Client: The target is bacterial thioredoxin: MAENIVVLSDANFDNEVGQSDLPVLVDFWAPWCGPCLMVAPVVEKLAEEYKGKCKFGKLNVDENPVTAGRFGIRSIPTLILFKDGQIVDKVIGAVPKETIEEMIKKAL

The starting antibody Fv, numbered sequentially along each chain, is: VH: QVQLQQSGAEVKKPGSSVKVSCKASGGIFIYSSISWVRQAPGQGLEWMGGILPFYGTANYAQKFQGRVTITADESTSTAYMELSSLRSEDTAVYYCAQEDNLGPGLEYWGKGTLVTVSS VL: SYVLTQPPSASGTPGQRVAISCSGSNSNGGGVIVHWYQQLPGAAPKLLIYSGDRRPSGVPDRFSGSNSGTSASLAISRLQSEDEADYYCAALDFGSRVDVFGGGTKVTVL

A model of the two together, with the target as the first chain:
């Protein structure tokens, strides 16, 4: 796990995402999900590039079903951008880095 | 603003099948889950199944597994629900409903399709 | 199995506060965060509250939702005659990949 990506859970989600002063990109994933594993290095690269401008988190949906259900996660990977506790954008599937970057820029 | 238009009422015999359509307009069809929810006379809401058109995969409530098929046609922005082996207990109003792109919950609802199964 | 339980009825007089409970747990025994639907007589359901406590545009602020553990609540403050309807909680259980509705609560305005 990259050191600048927060491991999110049902217990810490509101604190890490809801109370964040920065926009937060959340990667909803699971270890059995091949496309999720292809997105992970892209998210890690963006976490380094946008350090200080956007917070990044990962939430394992198998371990955290309450939060997955709360946000209506029906497939993975799903990337959701939060700002001021609100959903700003969502993308589904293993999308290119440029798509995720455009998503982040909506909240900057 | 998403609008959902459902096909008209149907009268069916026991043992037959029904296929109800739900045409979506005014939104981004493939990124929002579409659900089918029924309501028998005087009864509550019952989720039957749903589909995320982007992947084309459907999930079904255990009660309907094996009798219901939910599909989506991206080119016409239309979802379908087919229920087979009909019984008199399947007499109900069948709703389609769709989530908003950004929020969970079924924000958009069709007007319902009455399916009557005569015993 | 995944079940959401609501009281079958609730009542109040105009101006009062009515609360409706919804209890249940996900497939792992954890709590669920629910959505709430209002169904007026003869109408399709309407999304009233989503993600536990959020109101869609156009829903009056006298409707509020909360979640605590395996229990959720819909509150209707300043009850009005047009609030007489059936109210349903619903949730997505990601573990089983299904949605569930509660049995519904009929609210009567006396």

Consultant: All structures and binding effects discussed here are computed, not measured.

Client: The first round is light-chain H35D, in CDR-L1. What happens?

Consultant: Predicted affinity is much lower. His35 only grazes target Arg70, and with aspartate the model cannot place the antibody reliably. An acid near arginine sounds attractive, so the contacts leave this loss unexplained.

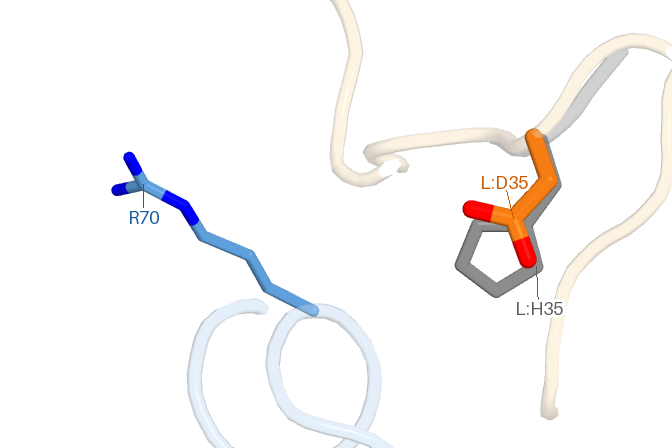
Light-chain H35D by target Arg70, overlaid on the earlier pose, with the old side chain gray, the new one orange and target residues blue. Throughout, dashed lines are the polar contacts of just the one model drawn; only those that persist from model to model count as bonds in the text.

Client: What about light-chain S51R, in CDR-L2?

Consultant: The predicted effect is strongly negative. Ser51 hydrogen-bonds to the backbone of target Arg70, while the variant has no dependable binding mode. A long side chain probably crowds that close approach, and its positive charge may add repulsion.

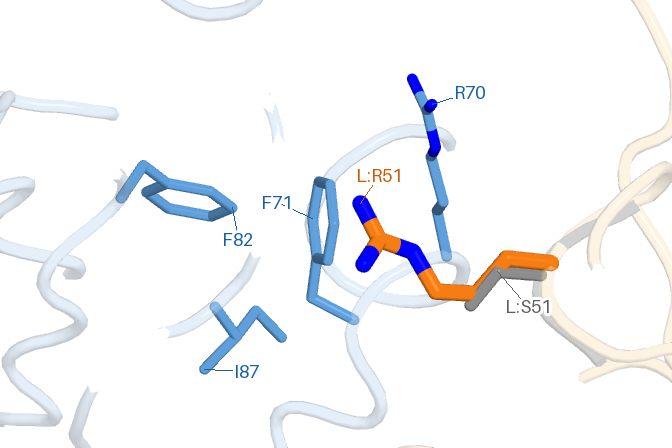
Light-chain S51R overlaid on the earlier pose, with target Arg70, Phe71, Phe82 and Ile87.

Client: And heavy-chain L102H, in CDR-H3?

Consultant: That swap is predicted to diminish binding sharply. Leu102 rests against Ile87 and Asp89 on a target strand. With histidine the arrangement becomes uncertain, perhaps because a flat, polar ring cannot reproduce leucine's fit.

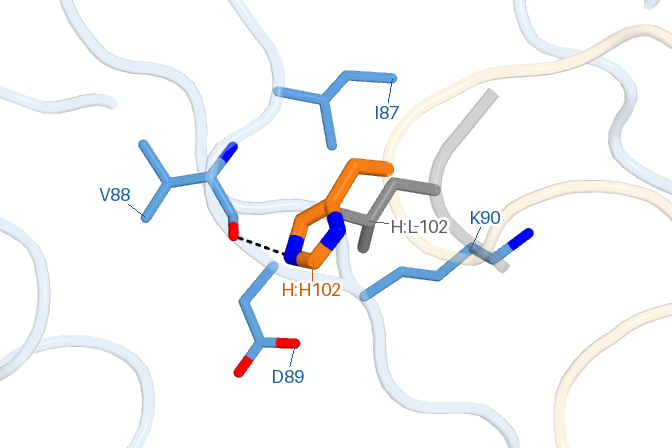
Heavy-chain L102H with target Ile87, Val88, Asp89 and Lys90.

Client: How does light-chain I33V, in CDR-L1, fare?

Consultant: Predicted affinity is higher, so this becomes the working design. Isoleucine touches Val66 and Arg70 on a target helix; valine, one carbon smaller, keeps only Arg70. Heavy-chain Asn101 also loses its backbone hydrogen bond to target Lys90. Those lost contacts do not explain the gain.

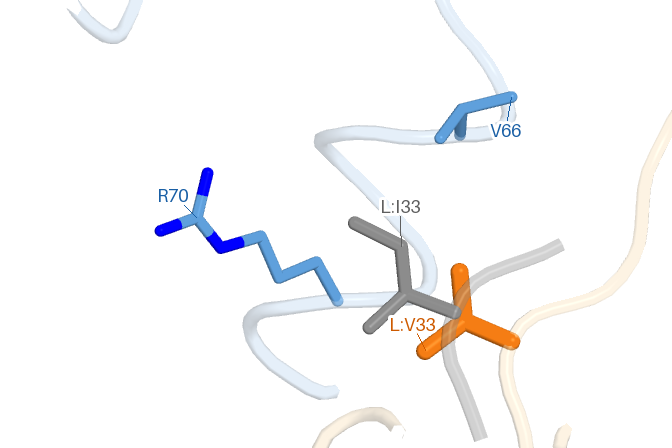
Light-chain I33V with target Val66 and Arg70.

Client: What comes of heavy-chain S32G/S33R, in CDR-H1?

Consultant: The pair has a large negative predicted effect. Ser32 skims target Lys90 and Ser33 lies against target Arg74, but the variant's placement is unresolved. Arginine beside arginine could repel, and glycine could loosen the loop; neither is tested alone.

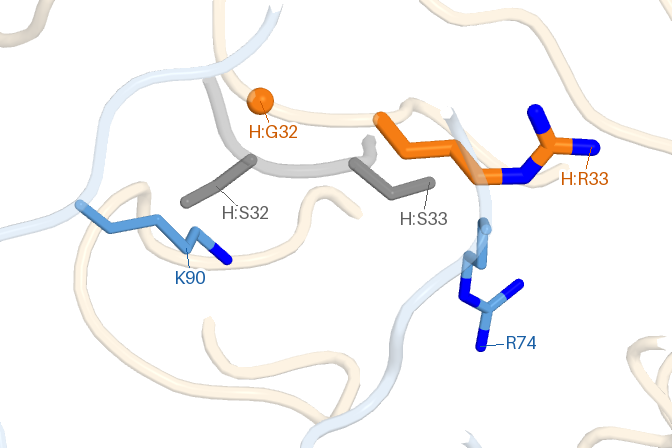
Heavy-chain S32G/S33R with target Arg74 and Lys90.

Client: And heavy-chain S33D with light-chain S51H?

Consultant: Predicted affinity is far lower. Heavy-chain Ser33 sits against target Arg74, and light-chain Ser51 both touches target Arg70 and bonds to its backbone. No trustworthy complex emerges after the swaps. Both sites may need small side chains regardless of charge, though either swap could be responsible.

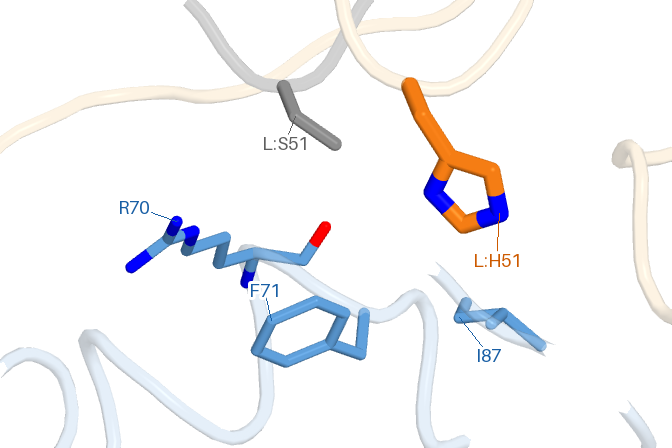
Light-chain S51H with target Arg70, Phe71 and Ile87.

Client: What does light-chain G30D do in CDR-L1?

Consultant: It is predicted to boost binding, and joins Val33 in the working design. Glycine has no consistent target contact, whereas aspartate reaches Pro65 on the target helix. The added contact or a less flexible loop may help; no salt bridge appears.

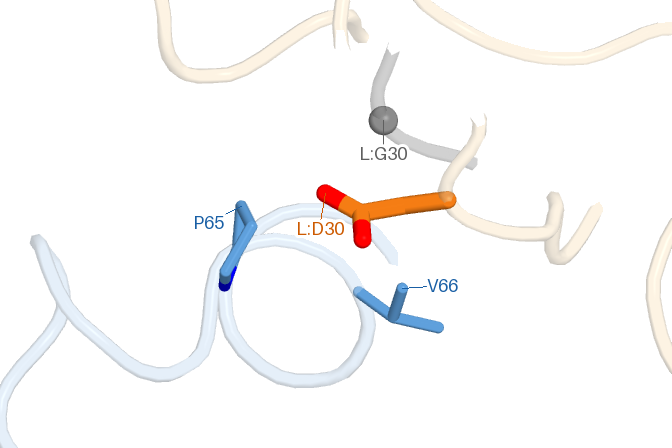
Light-chain G30D with target Pro65 and Val66.

Client: How about heavy-chain E99W/L102N, in CDR-H3?

Consultant: Together they are predicted to diminish binding greatly. Glu99 forms a salt bridge with target Arg74, and Leu102 now lies against target Val88 and Asp89. The variant has no convincing fit. Tryptophan removes the acid and asparagine gives up a nonpolar side chain, so both are plausible causes.

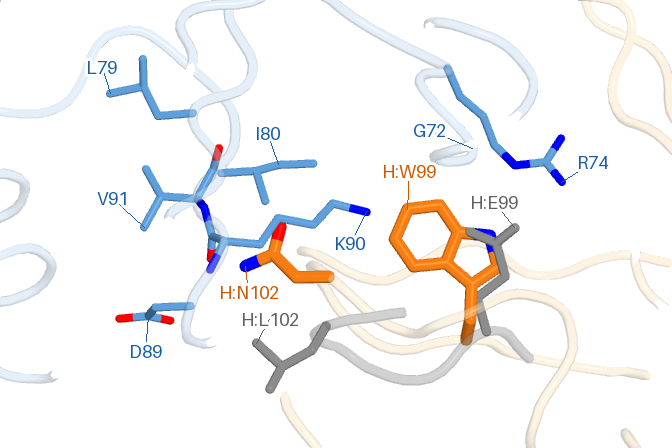
Heavy-chain E99W/L102N overlaid on the earlier pose, with target residues including Arg74, Asp89 and Lys90.

Client: And heavy-chain Y55H/P104I, spanning CDR-H2 and CDR-H3?

Consultant: The predicted effect is heavily negative. Tyr55 contacts target Ser75, and Pro104 nestles against target Phe71; after the swaps, the antibody's position is unclear. Proline both restrains a loop and suits an aromatic neighbor, so losing it may matter, but the round cannot separate the two changes.

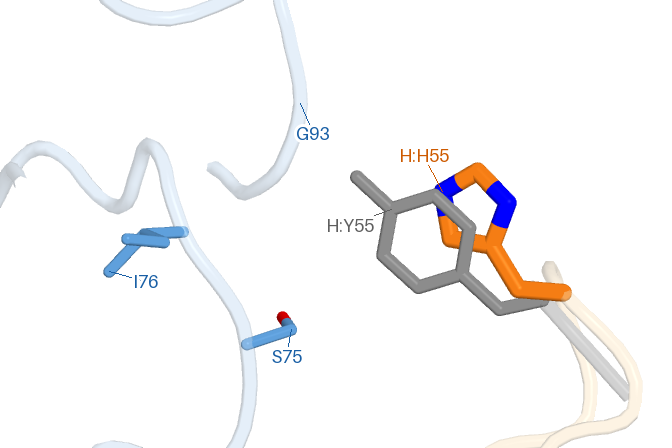
Heavy-chain Y55H overlaid on the earlier pose, with target Ser75, Ile76 and Gly93.

Client: What happens with light-chain F94Q, in CDR-L3?

Consultant: Predicted affinity ends up much lower. Phe94 covers a nonpolar patch of target Val61, Ala68 and Ile73. Glutamine yields no reliable complex, probably because a flexible, polar side chain is a poor cover for that surface.

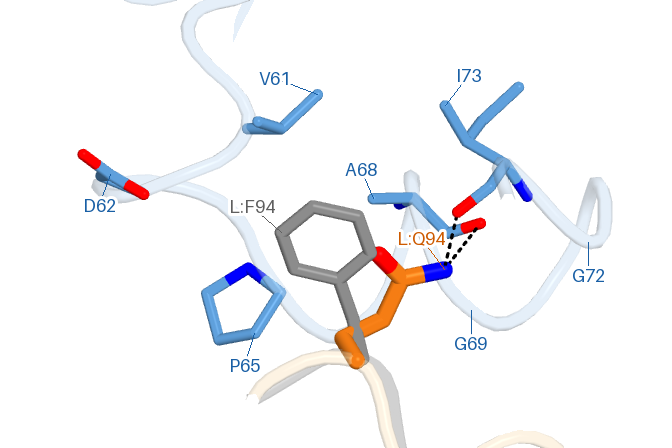
Light-chain F94Q with target residues including Val61, Ala68 and Ile73.

Client: And light-chain S51Y/F94Y?

Consultant: This pair is predicted to diminish binding severely. Neither Ser51's bond to the target Arg70 backbone nor Phe94's nonpolar contacts can be followed, as the variant cannot be positioned with confidence. Tyrosine adds bulk at one site and a hydroxyl at the other. Every larger residue tried at light-chain 51 accompanies a loss, so F94Y need not be the cause.

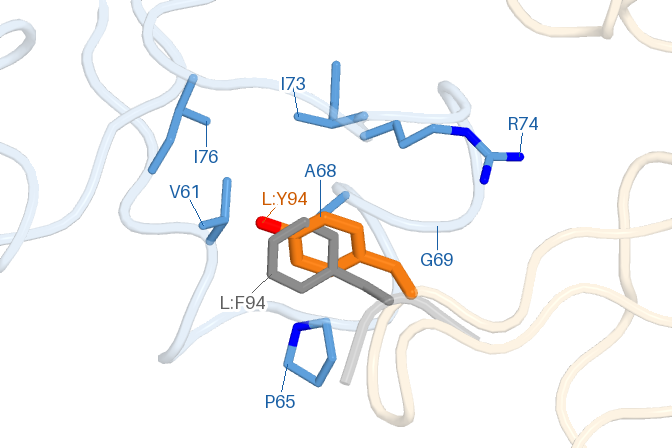
Light-chain F94Y with target residues including Val61, Ala68 and Ile73.

Client: How does heavy-chain L102F compare?

Consultant: Its predicted effect is negative, though milder than histidine's. Phenylalanine meets the same target residues as leucine, Val88 and Asp89, so the contacts do not account for the difference. Shape may count here as well as nonpolar character.

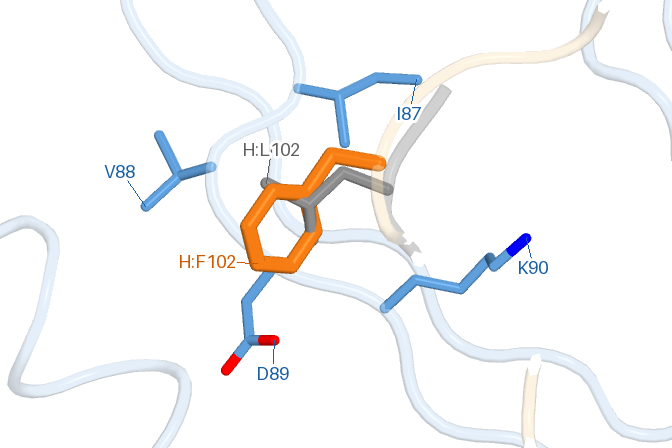
Heavy-chain L102F with target Ile87, Val88, Asp89 and Lys90.

Client: What about heavy-chain N101S with light-chain V33Q?

Consultant: Predicted affinity is considerably lower. Asn101, in CDR-H3, only brushes target Lys90, while Val33 leans on target Arg70. The new complex is too uncertain to read. A longer, polar glutamine may suit the helix less than valine does, but the serine could also contribute.

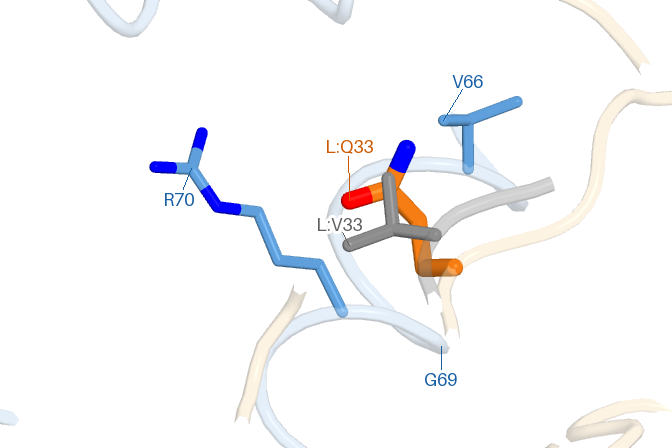
Light-chain V33Q with target Val66, Gly69 and Arg70.

Client: And heavy-chain L102D?

Consultant: It is predicted to diminish binding. Leucine's contact with target Val88 and Asp89 gives way to a faint touch on Ile87 and Val88. Light-chain Arg97 gains a hydrogen bond to the target Arg74 backbone, apparently without compensating. Aspartate offers less nonpolar surface and may be repelled by target Asp89.

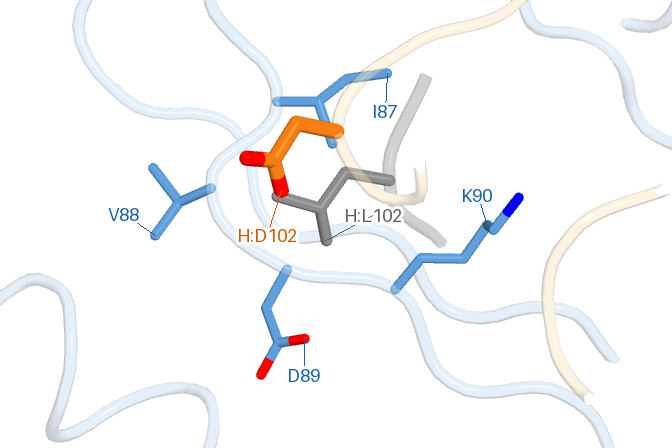
Heavy-chain L102D with target Ile87, Val88, Asp89 and Lys90.

Client: What comes of heavy-chain Y55N with light-chain R54Q?

Consultant: Predicted affinity is much higher, and both swaps enter the working design. In CDR-L2, Arg54 bonds to the target Gly85 backbone but sits near the like charge of target Arg70. Neutral Gln54 hydrogen-bonds to target Gln86 instead, plausibly relieving repulsion. Heavy-chain Asn55 keeps only a trace of tyrosine's contact with target Ser75. Meanwhile heavy-chain Tyr31 gains a backbone hydrogen bond to target Lys90 and settles against Lys90 and Val91. Neither swap can take the credit alone.

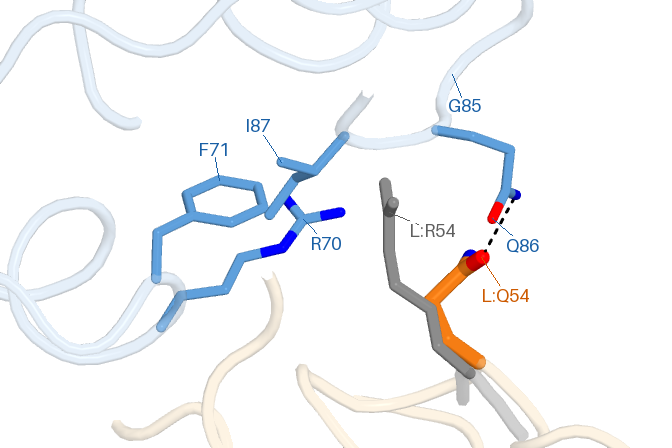
Light-chain R54Q with target residues including Arg70, Gly85 and Gln86.

Client: Which design comes out best overall?

Consultant: The one carrying heavy-chain Y55N and light-chain G30D/I33V/R54Q. Its predicted affinity is far higher than the start's, and its interface is modelled with confidence: VH: QVQLQQSGAEVKKPGSSVKVSCKASGGIFIYSSISWVRQAPGQGLEWMGGILPFNGTANYAQKFQGRVTITADESTSTAYMELSSLRSEDTAVYYCAQEDNLGPGLEYWGKGTLVTVSS VL: SYVLTQPPSASGTPGQRVAISCSGSNSNGDGVVVHWYQQLPGAAPKLLIYSGDQRPSGVPDRFSGSNSGTSASLAISRLQSEDEADYYCAALDFGSRVDVFGGGTKVTVL

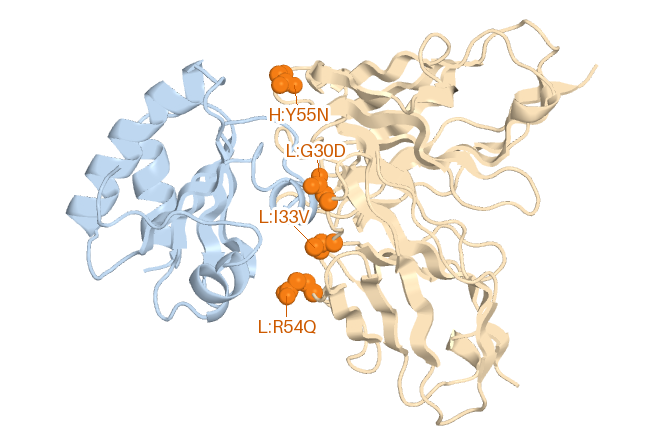
The whole final complex, with the target pale blue, the binder pale orange and side chains that differ from the start as orange spheres.

Client: So what does this target want from a binder?

Consultant: The predictions favor acids around target Arg74, supplied by heavy-chain Glu99 and light-chain Asp99, with a small heavy-chain Ser33 alongside and light-chain Arg97 bonding to the target backbone. Near target Arg70 they favor compact or neutral light-chain residues: Val33, Ser51 and Gln54, along with the original His35. Light-chain Asp30 is favored too, although its Pro65 contact is not among the final design's main ones.

Nonpolar contacts carry much of the rest. Light-chain Phe94 covers target Val61, Ala68 and Ile73, and light-chain Leu92 meets Gly69, Gly72 and Arg74. Heavy-chain Pro104 meets target Phe71, heavy-chain Leu102 lies along Val88 and Asp89, and heavy-chain Tyr31, Leu52 and Phe54 gather around target Ile92. Several of these are never varied alone, so their roles are inferred from the structure.

The predictions argue against bulk at light-chain 51, aspartate at light-chain 35, a polar replacement for light-chain Phe94, polar or aromatic replacements for heavy-chain Leu102, and added positive charge facing either target arginine.